Student: Which surface of the target does this nanobody cover? The target is the ribosomal subunit interface protein of a Candidatus Saccharibacteria bacterium.

Target sequence: MIHTVSAEGFDLTPKLQKYTAGKVKDIQKYIPRNARESAVLAIHFKENKKRQEKTCTLALQLPHSTLAAKETTTHMYAAFDIAIVEMRRQLADYKGKHSKYGLRHRFTRRLKRT

Starting nanobody: QVQLQESGGGLVQAGGSLRLSCAASGSIDDIAFRGWYRQAPGKEREQVAGILFNGNRKYADSVKGRFTISRDNDTVYLQMNSLKPEDTAVYYCAALGFDPGHTSVQLHYWGQGTQVTVSS

The predicted pose of the binder on its target:
């Protein structure tokens, strides 16, 4: 799995880069094997020093879908960890919908507007 | 919050080109993904092309080298070249964002769809 890391409002430290790489290795186990090779994970860290806000945004491109998670806390490692846990939950849902006997894509315009 | 409107569909001969546009209205500041899906009669919907928040682009294997996704502020485009009859489908633009008060809540936005028909 390919991943990219970007940062806004602070300089990305080697320690955070190494932590991120370790979590990326862990999360790819939750991606269906047939989707792992083509999967792309984008990771963005943002710090607002005035408000003491640390935000992690994740976007995962899969063959038939894109999953995303975003968490804001006072601690960057916590924001990242929580976002990763949410991404794993979405991957469980993705696996359940993309069995080898059928693919379903929920097209639910009404849910967004009602 | 976000409304998406496709345009640029129509009838074209094989080998021809079309450019689809997707205008977004409303608050688009917190969007993780903008992209295009298509669905032909009797087939499953498939992601054709997408742009992530970091600018990374991805294409379905069936359209690589022929289709180009691009973005200009609120509008996302799909340039479709060397069109084939198998590209005939309804094309939907899509966005994936987050609830401003509940960032763990994803919001899925879809356009109404625009028909693309490629005749041989």
């Amino acid at each position: 799995m390919i991943h990219t890391v970007s940062a806004e409002g602070f300089d990305l430290t080697p320690k955070l880069q190494k932590y991120t790489a370790g979590k990326v290795k862990d999360i790819q186990k939750y991606i269906p094997r047939n989707a792992r090779e083509s999967a792309v994970l984008a990771i963005h860290f943002k710090e607002n020093k005035k408000r003491q806000e640390k935000t992690c945004t994740l976007a995962l491109q899969l063959p038939h879908s894109t999953l995303a998670a975003k968490e804001t806390t006072t601690h960057m490692y916590a924001a990242f960890d929580i976002a990763i846990v949410e991404m794993r939950r979405q991957l469980a849902d993705y696996k359940g919908k993309h069995s080898k006997y059928g693919l379903r894509h929920r097209f639910t315009r009404r849910l967004k507007r009602t | 919050q976000v409304q998406l409107q496709e345009s640029g569909g129509g009838l074209v001969q094989a080998g021809g080109s079309l450019r689809l546009s997707c205008a977004a209205s409303g608050s688009i500041d917190d969007i993780a993904f903008r992209g295009w899906y298509r669905q032909a009669p009797g087939k499953e919907r498939e992601q054709v092309a997408g742009i992530l928040f970091n600018g990374n682009r991805k294409y379905a294997d069936s359209v690589k080298g022929r289709f180009t996704i691009s973005r200009d502020n609120d509008t996302v485009y799909l340039q479709m070249n060397s069109l084939k009859p198998e590209d005939t489908a309804v094309y939907y633009c899509a966005a994936l964002g987050f609830d401003p008060g509940h960032t763990s809540v994803q919001l899925h936005y879809w356009g109404q769809g625009t028909q693309v028909t490629v005749s041989s």

Tutor: It lies across a face of β-strands and reaches a neighbouring helix, using its three CDR loops and a little framework. We number residues sequentially along each chain, without an antibody numbering scheme. All the structures and binding effects here are predictions, so they may be mistaken.

Student: The starting design is the current lead. What does F98→L in CDR3 do?

Tutor: The variant scores far below the lead. The binder's F98 lies against target A68, A69 and K70, and with leucine the model cannot place the nanobody reliably. Leucine is also hydrophobic, but it probably covers this stretch of strand less well than a broad, flat ring.

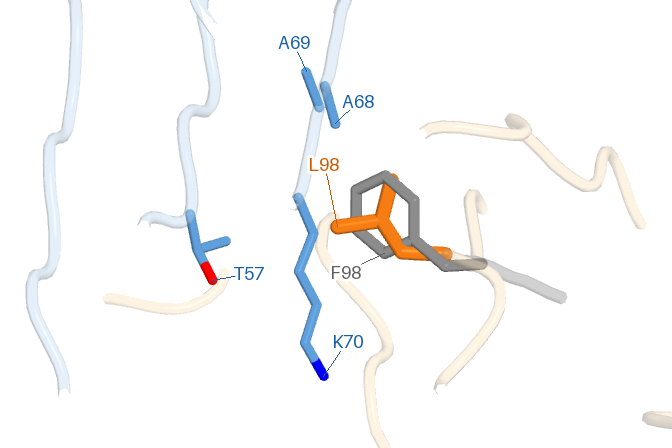
Binder edit F98→L near target T57, A68, A69 and K70, with the old side chain gray, the new one orange and target residues blue. Only one of the repeated predictions is pictured each time, with dashes for its possible hydrogen bonds; the discussion ignores those that don't recur across predictions.

Student: What about L52→Y in CDR2?

Tutor: By the model, it is much less likely to bind. The binder's L52 rests on target A59 and Q61, whereas the tyrosine variant has no dependable pose. A longer, rigid ring with a hydroxyl may not fit the space that leucine fills.

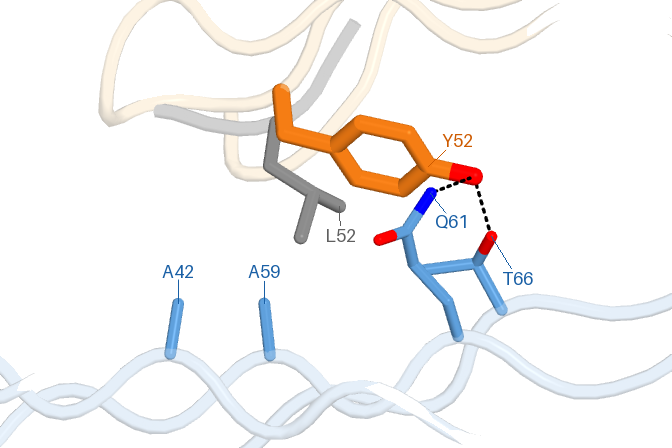
Binder edit L52→Y near target A42, A59, Q61 and T66.

Student: And N54→H in CDR2, together with A95→N in CDR3?

Tutor: That pair ranks far lower. In the lead, binder N54 hydrogen-bonds to target T4 and binder A95 has no lasting contact. The variant's placement is too uncertain to read. Histidine might crowd the interface, or asparagine might disturb the base of CDR3, but we cannot separate the two.

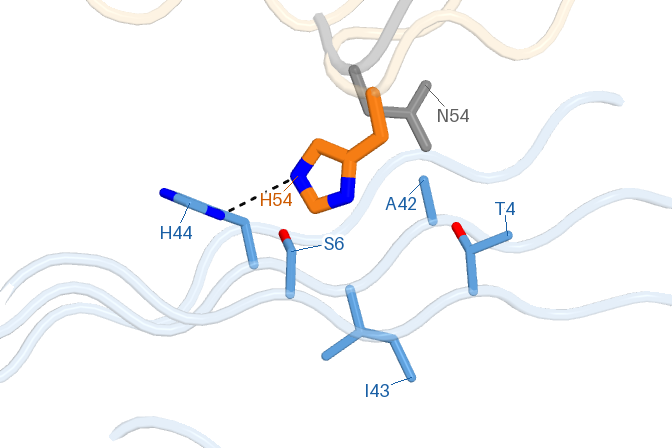
Binder edit N54→H near target T4, S6, A42 and H44.

Student: How does Q106→E in CDR3 fare?

Tutor: Predicted affinity is much lower. The binder's Q106 hydrogen-bonds to Q90 on the target's helix, and no convincing complex emerges with glutamate. The shape is nearly the same, but glutamate cannot donate a hydrogen bond and brings a negative charge near target E86. Either could explain the loss.

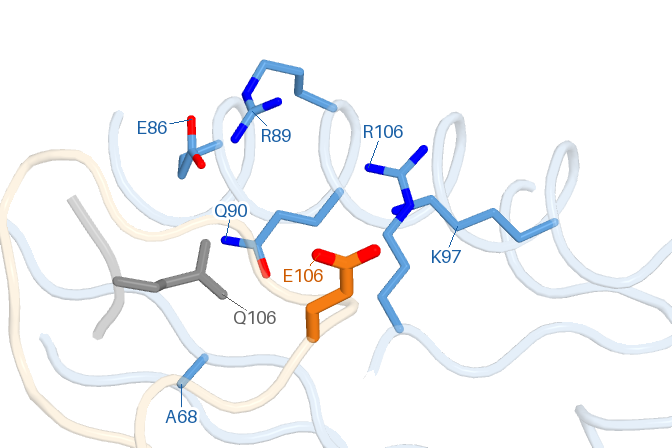
Binder edit Q106→E, laid onto the earlier design's pose, near target A68, E86, R89 and Q90.

Student: What happens next door, with L107→Q?

Tutor: Predicted binding is essentially unchanged. Neither side chain touches the target consistently, which is probably why the change in polarity matters little. Binder T103 loses its contact with target K70 at no evident cost. The starting design remains the lead.

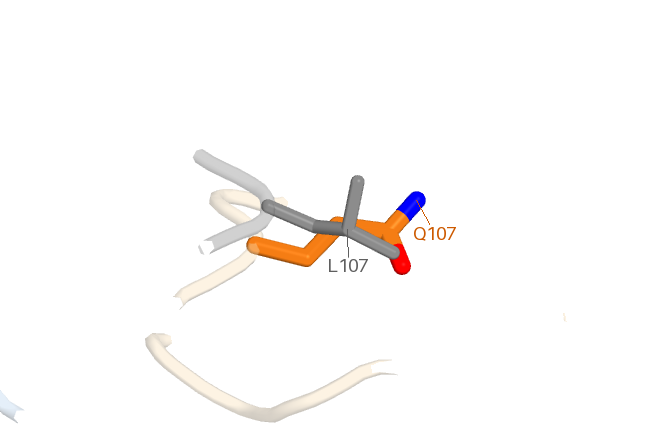
Binder edit L107→Q, with no target residue close enough to be drawn.

Student: What does F33→M do in CDR1?

Tutor: It scores above the lead and replaces it. Methionine touches target T66 just as phenylalanine does, and the differences appear in CDR2. Binder F53 gains target I43, binder N54 gains target A42 and binder N56 gains target V40, while binder L52 loses target A59. A slimmer, flexible side chain may let the neighbouring loop settle against the strands.

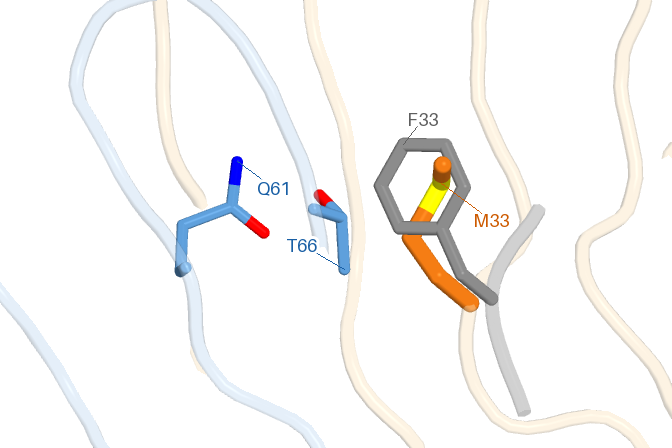
Binder edit F33→M near target Q61 and T66.

Student: With M33 in place, how about N54→G?

Tutor: Predicted binding is reduced, so the edit is dropped. The binder's asparagine hydrogen-bonds to target T4 and sits against target A42, which glycine only grazes. New contacts form elsewhere, including a hydrogen bond from binder Q47 to target Q61, but apparently they do not make up for the missing side chain in this setting.

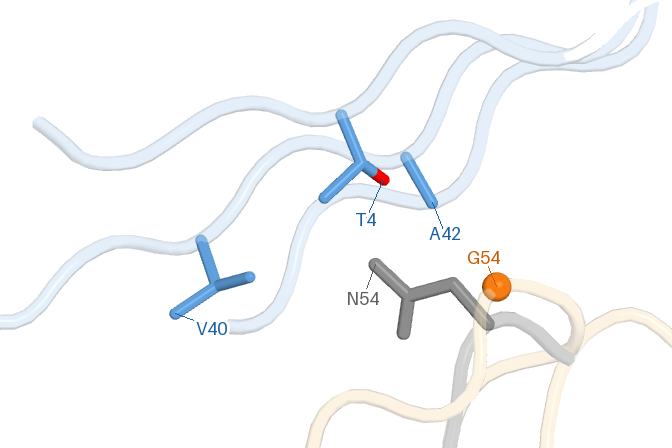
Binder edit N54→G near target T4, V40 and A42.

Student: And D30→T in CDR1?

Tutor: It ranks about level with the lead, which stays. The binder's aspartate forms a salt bridge with target K70, a residue that threonine hardly reaches. Binder K58 also moves its hydrogen bond from the backbone of target S38 to that of L62, and binder F98 loses target T57. The bridge seems to add little here, as is common when charges can be satisfied by water.

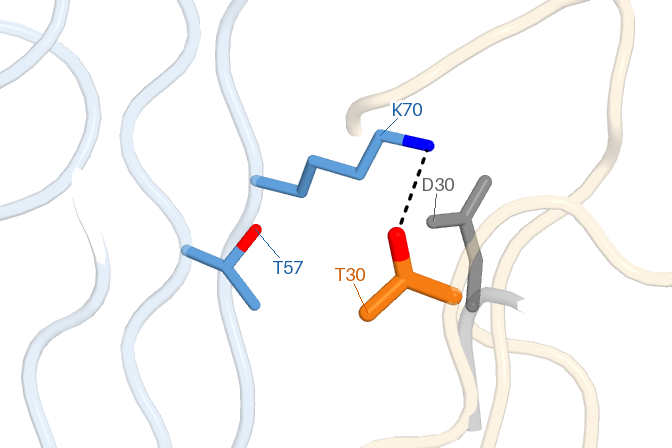
Binder edit D30→T near target T57 and K70.

Student: What about L96→N in CDR3?

Tutor: The model makes this variant far less likely to bind. Binder L96 covers target T66 and A68, and with asparagine no trustworthy pose is found. The two side chains are similar in size, so polarity is the likely problem: those target methyl groups offer an amide nothing in return for the water it sheds.

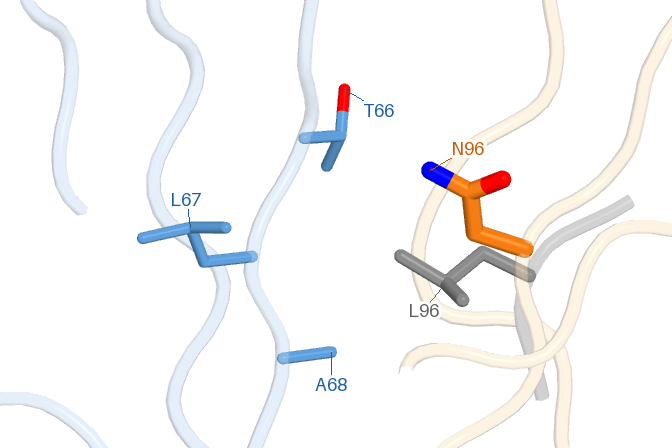
Binder edit L96→N near target T66, L67 and A68.

Student: Suppose F53→I and N54→G are made together in CDR2?

Tutor: Predicted affinity is higher, and both edits enter the lead. Binder F53 spreads over target A42, I43, H44 and A59. Isoleucine sits on target H44 and T57 instead, while G54 gives up the hydrogen bond to target T4 and just brushes target S6. The nanobody shifts, giving binder D30 a salt bridge with target K46 and bringing binder L52 onto target A42.

Since N54→G alone scores below the same lead, either isoleucine outweighs its cost or the two cooperate, perhaps because glycine lets the loop bend differently. Without F53→I on its own, we cannot tell which.

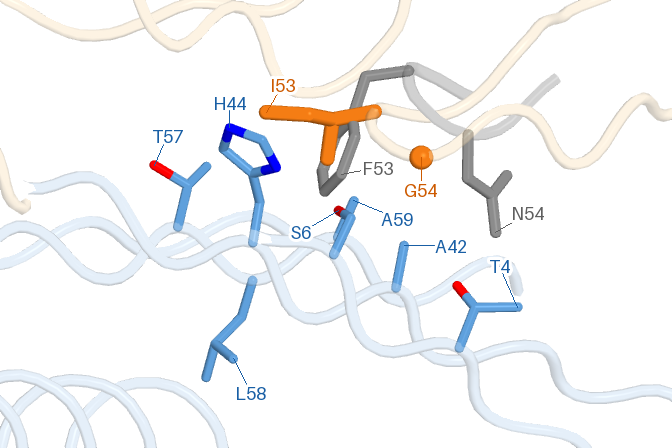
Binder edits F53→I and N54→G near target T4, S6, A42, H44 and T57.

Student: Further along that loop, what does N56→P do?

Tutor: It ranks higher and becomes the lead. The binder's asparagine touches target V40, whereas proline nestles against target T4 and A42. Its nonpolar ring suits those small side chains and may also steady the loop. Elsewhere, binder L52 regains target A59, and target K112 picks up a salt bridge from binder D99 and a contact from binder L107.

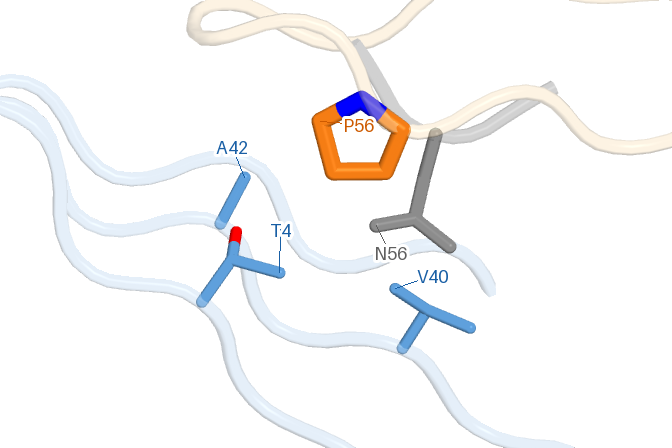
Binder edit N56→P near target T4, V40 and A42.

Student: How does A32→V in CDR1 compare?

Tutor: This one scores below the lead. Binder A32 lightly touches target T57, L58, A59 and A68. Valine makes firmer contact with A59, but the pose moves: binder D30 loses its bridge to target K46 and its packing against target K70, and binder M33 leaves target T66. The extra bulk seems to act as a wedge, so alanine stays.

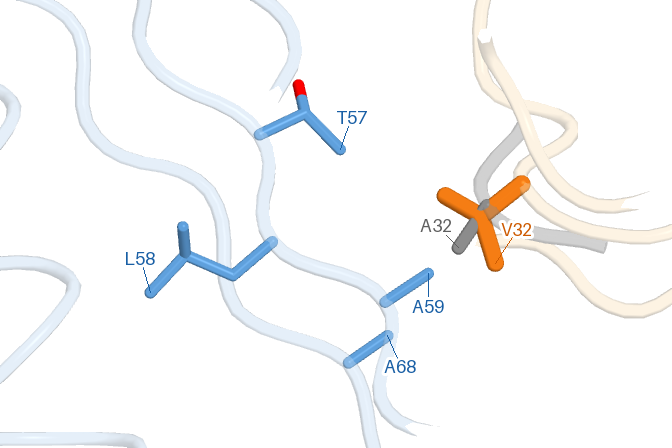
Binder edit A32→V near target T57, L58, A59 and A68.

Student: And K58→I in CDR2?

Tutor: Predicted binding is improved, and I58 is carried forward. The binder's lysine lies along target Q61 and, in earlier leads, hydrogen-bonds to the target's backbone. Isoleucine keeps Q61 and adds target V40, a natural partner for a branched hydrocarbon. Binder Q106 also gains target A68, while the bridge from binder D99 to target K112 disappears. Nonpolar cover seems to be worth more here than a charged tip.

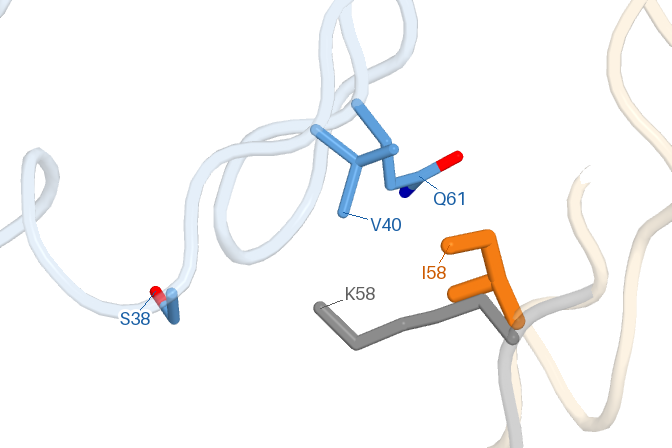
Binder edit K58→I near target S38, V40 and Q61.

Student: What if position 56 changes again, with P56→F?

Tutor: The variant scores about the same, and proline stays. Binder P56 touches target T4 and A42. Phenylalanine keeps T4 and trades A42 for target I2 and V40, so one nonpolar contact patch appears to substitute for another.

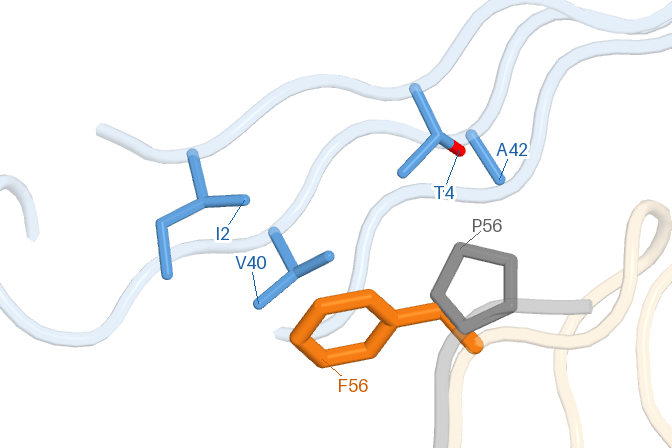
Binder edit P56→F near target I2, T4, V40 and A42.

Student: What about I53→L?

Tutor: Its predicted affinity is lower. Both binder side chains meet target H44 and T57, so the contacts do not explain the difference. Isoleucine branches closer to the backbone, which might shape the loop or the fit more favorably.

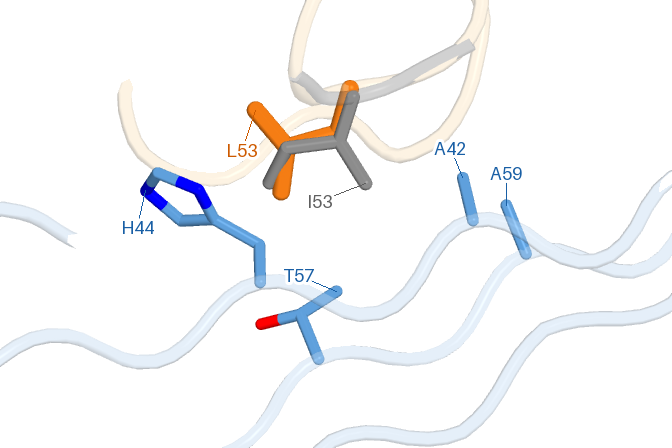
Binder edit I53→L near target A42, H44, T57 and A59.

Student: And P56→Y?

Tutor: It ranks neither clearly higher nor lower, and the lead is kept. Like phenylalanine, the binder's tyrosine reaches target I2, T4 and V40 in place of proline's T4 and A42. The hydroxyl brings no visible benefit. Since both aromatic rings match proline, a rigid backbone is probably not essential here.

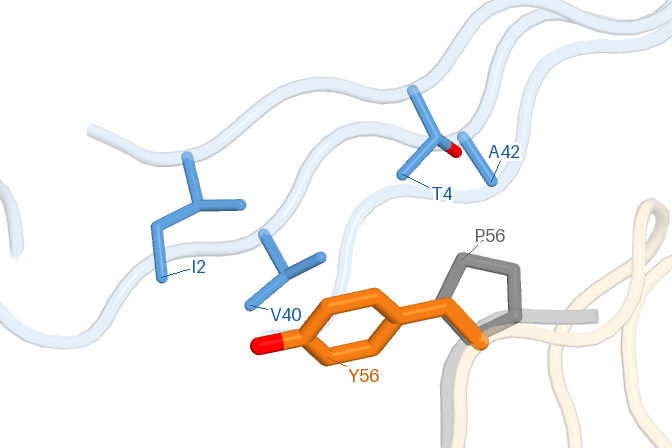
Binder edit P56→Y near target I2, T4, V40 and A42.

Student: In CDR3, how do F98→Y and S104→T do together?

Tutor: The pair is less likely to bind, by the model. Binder F98 spans target T57, A68, A69 and K70. Tyrosine keeps the latter two and hydrogen-bonds to the backbone of A69, but loses T57 and A68. At binder position 104, serine and threonine both merely skim target E86. The lost packing is a plausible cause, though neither edit is tested alone.

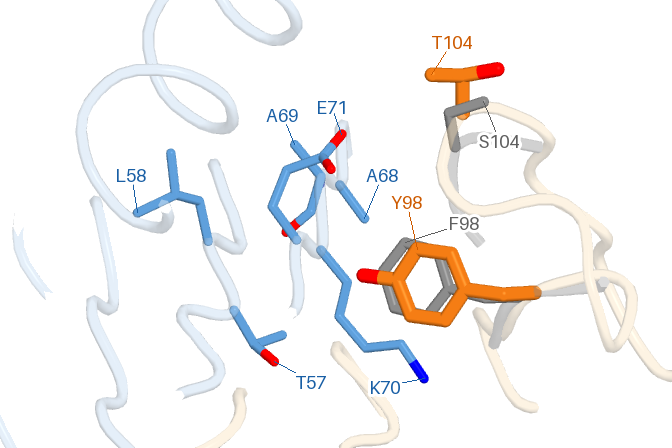
Binder edits F98→Y and S104→T near target T57, A68, A69 and K70.

Student: What about D30→S in CDR1 combined with F98→L in CDR3?

Tutor: Predicted binding is reduced. Binder D30 forms salt bridges with target K46 and K70, while serine still touches K70 but offers it only a hydrogen bond. Binder L98 holds target A68 and A69 without reaching T57 or K70. The pose shifts, and binder L96 and Q106 lose their packing against target A68. Leucine's poor showing in the starting design makes it a suspect, but the lost bridges could contribute too.

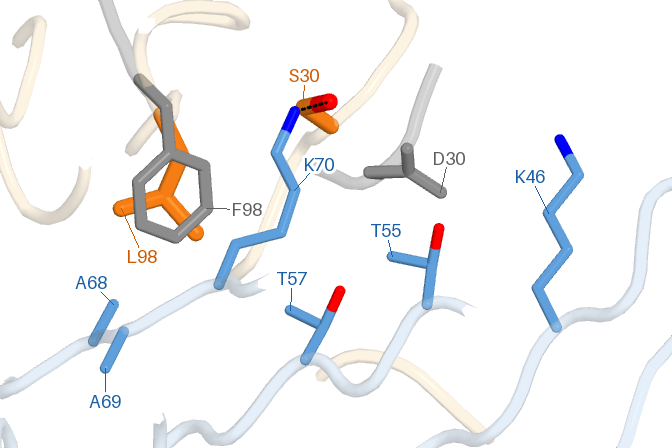
Binder edits D30→S and F98→L near target K46, T57, A68, A69 and K70.

Student: Which design is best overall?

Tutor: The one carrying F33→M, F53→I, N54→G, N56→P and K58→I. It ranks far higher than the start, and its interface is predicted with confidence.

Final nanobody: QVQLQESGGGLVQAGGSLRLSCAASGSIDDIAMRGWYRQAPGKEREQVAGILIGGPRIYADSVKGRFTISRDNDTVYLQMNSLKPEDTAVYYCAALGFDPGHTSVQLHYWGQGTQVTVSS

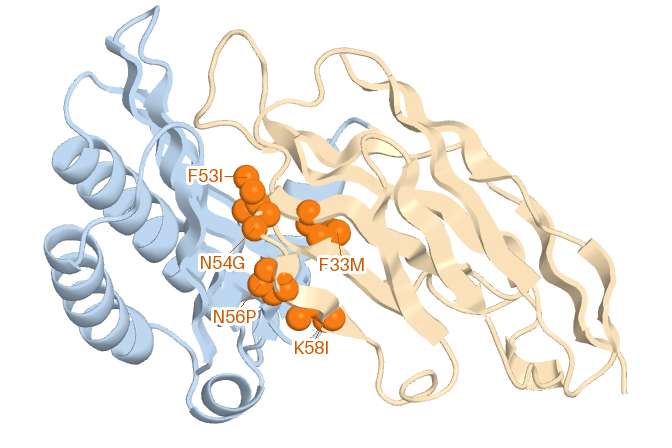
The final complex, with the target pale blue, the binder pale orange and the side chains that differ from the start as orange spheres.

Student: So what does this target want from a binder?

Tutor: The predictions favor closely fitted nonpolar side chains across its strands. In the binder's CDR3, that means phenylalanine at 98 over target T57 and A68 to K70, and leucine at 96 on target T66 and A68. Neutral glutamine at binder 106 supplies hydrogen bonds to target Q90 and the backbone of A68.

In CDR2, they favor leucine at 52 against target V40, A42, A59 and Q61, isoleucine at 53 on target H44 and T57, and isoleucine at 58 on target V40 and Q61. Glycine at binder 54 is supported only alongside I53, while binder 56 accepts proline or an aromatic ring near target T4. In CDR1, they prefer methionine at 33 on target T66 and a small residue at 32. Binder D30 pairs with target K46 and K70, though its bridge to K70 alone appears dispensable.

On the binder, the predictions argue against extra bulk at 32 or 52, leucine at 53 or 98, a polar amide at 96 and a negative charge at 106.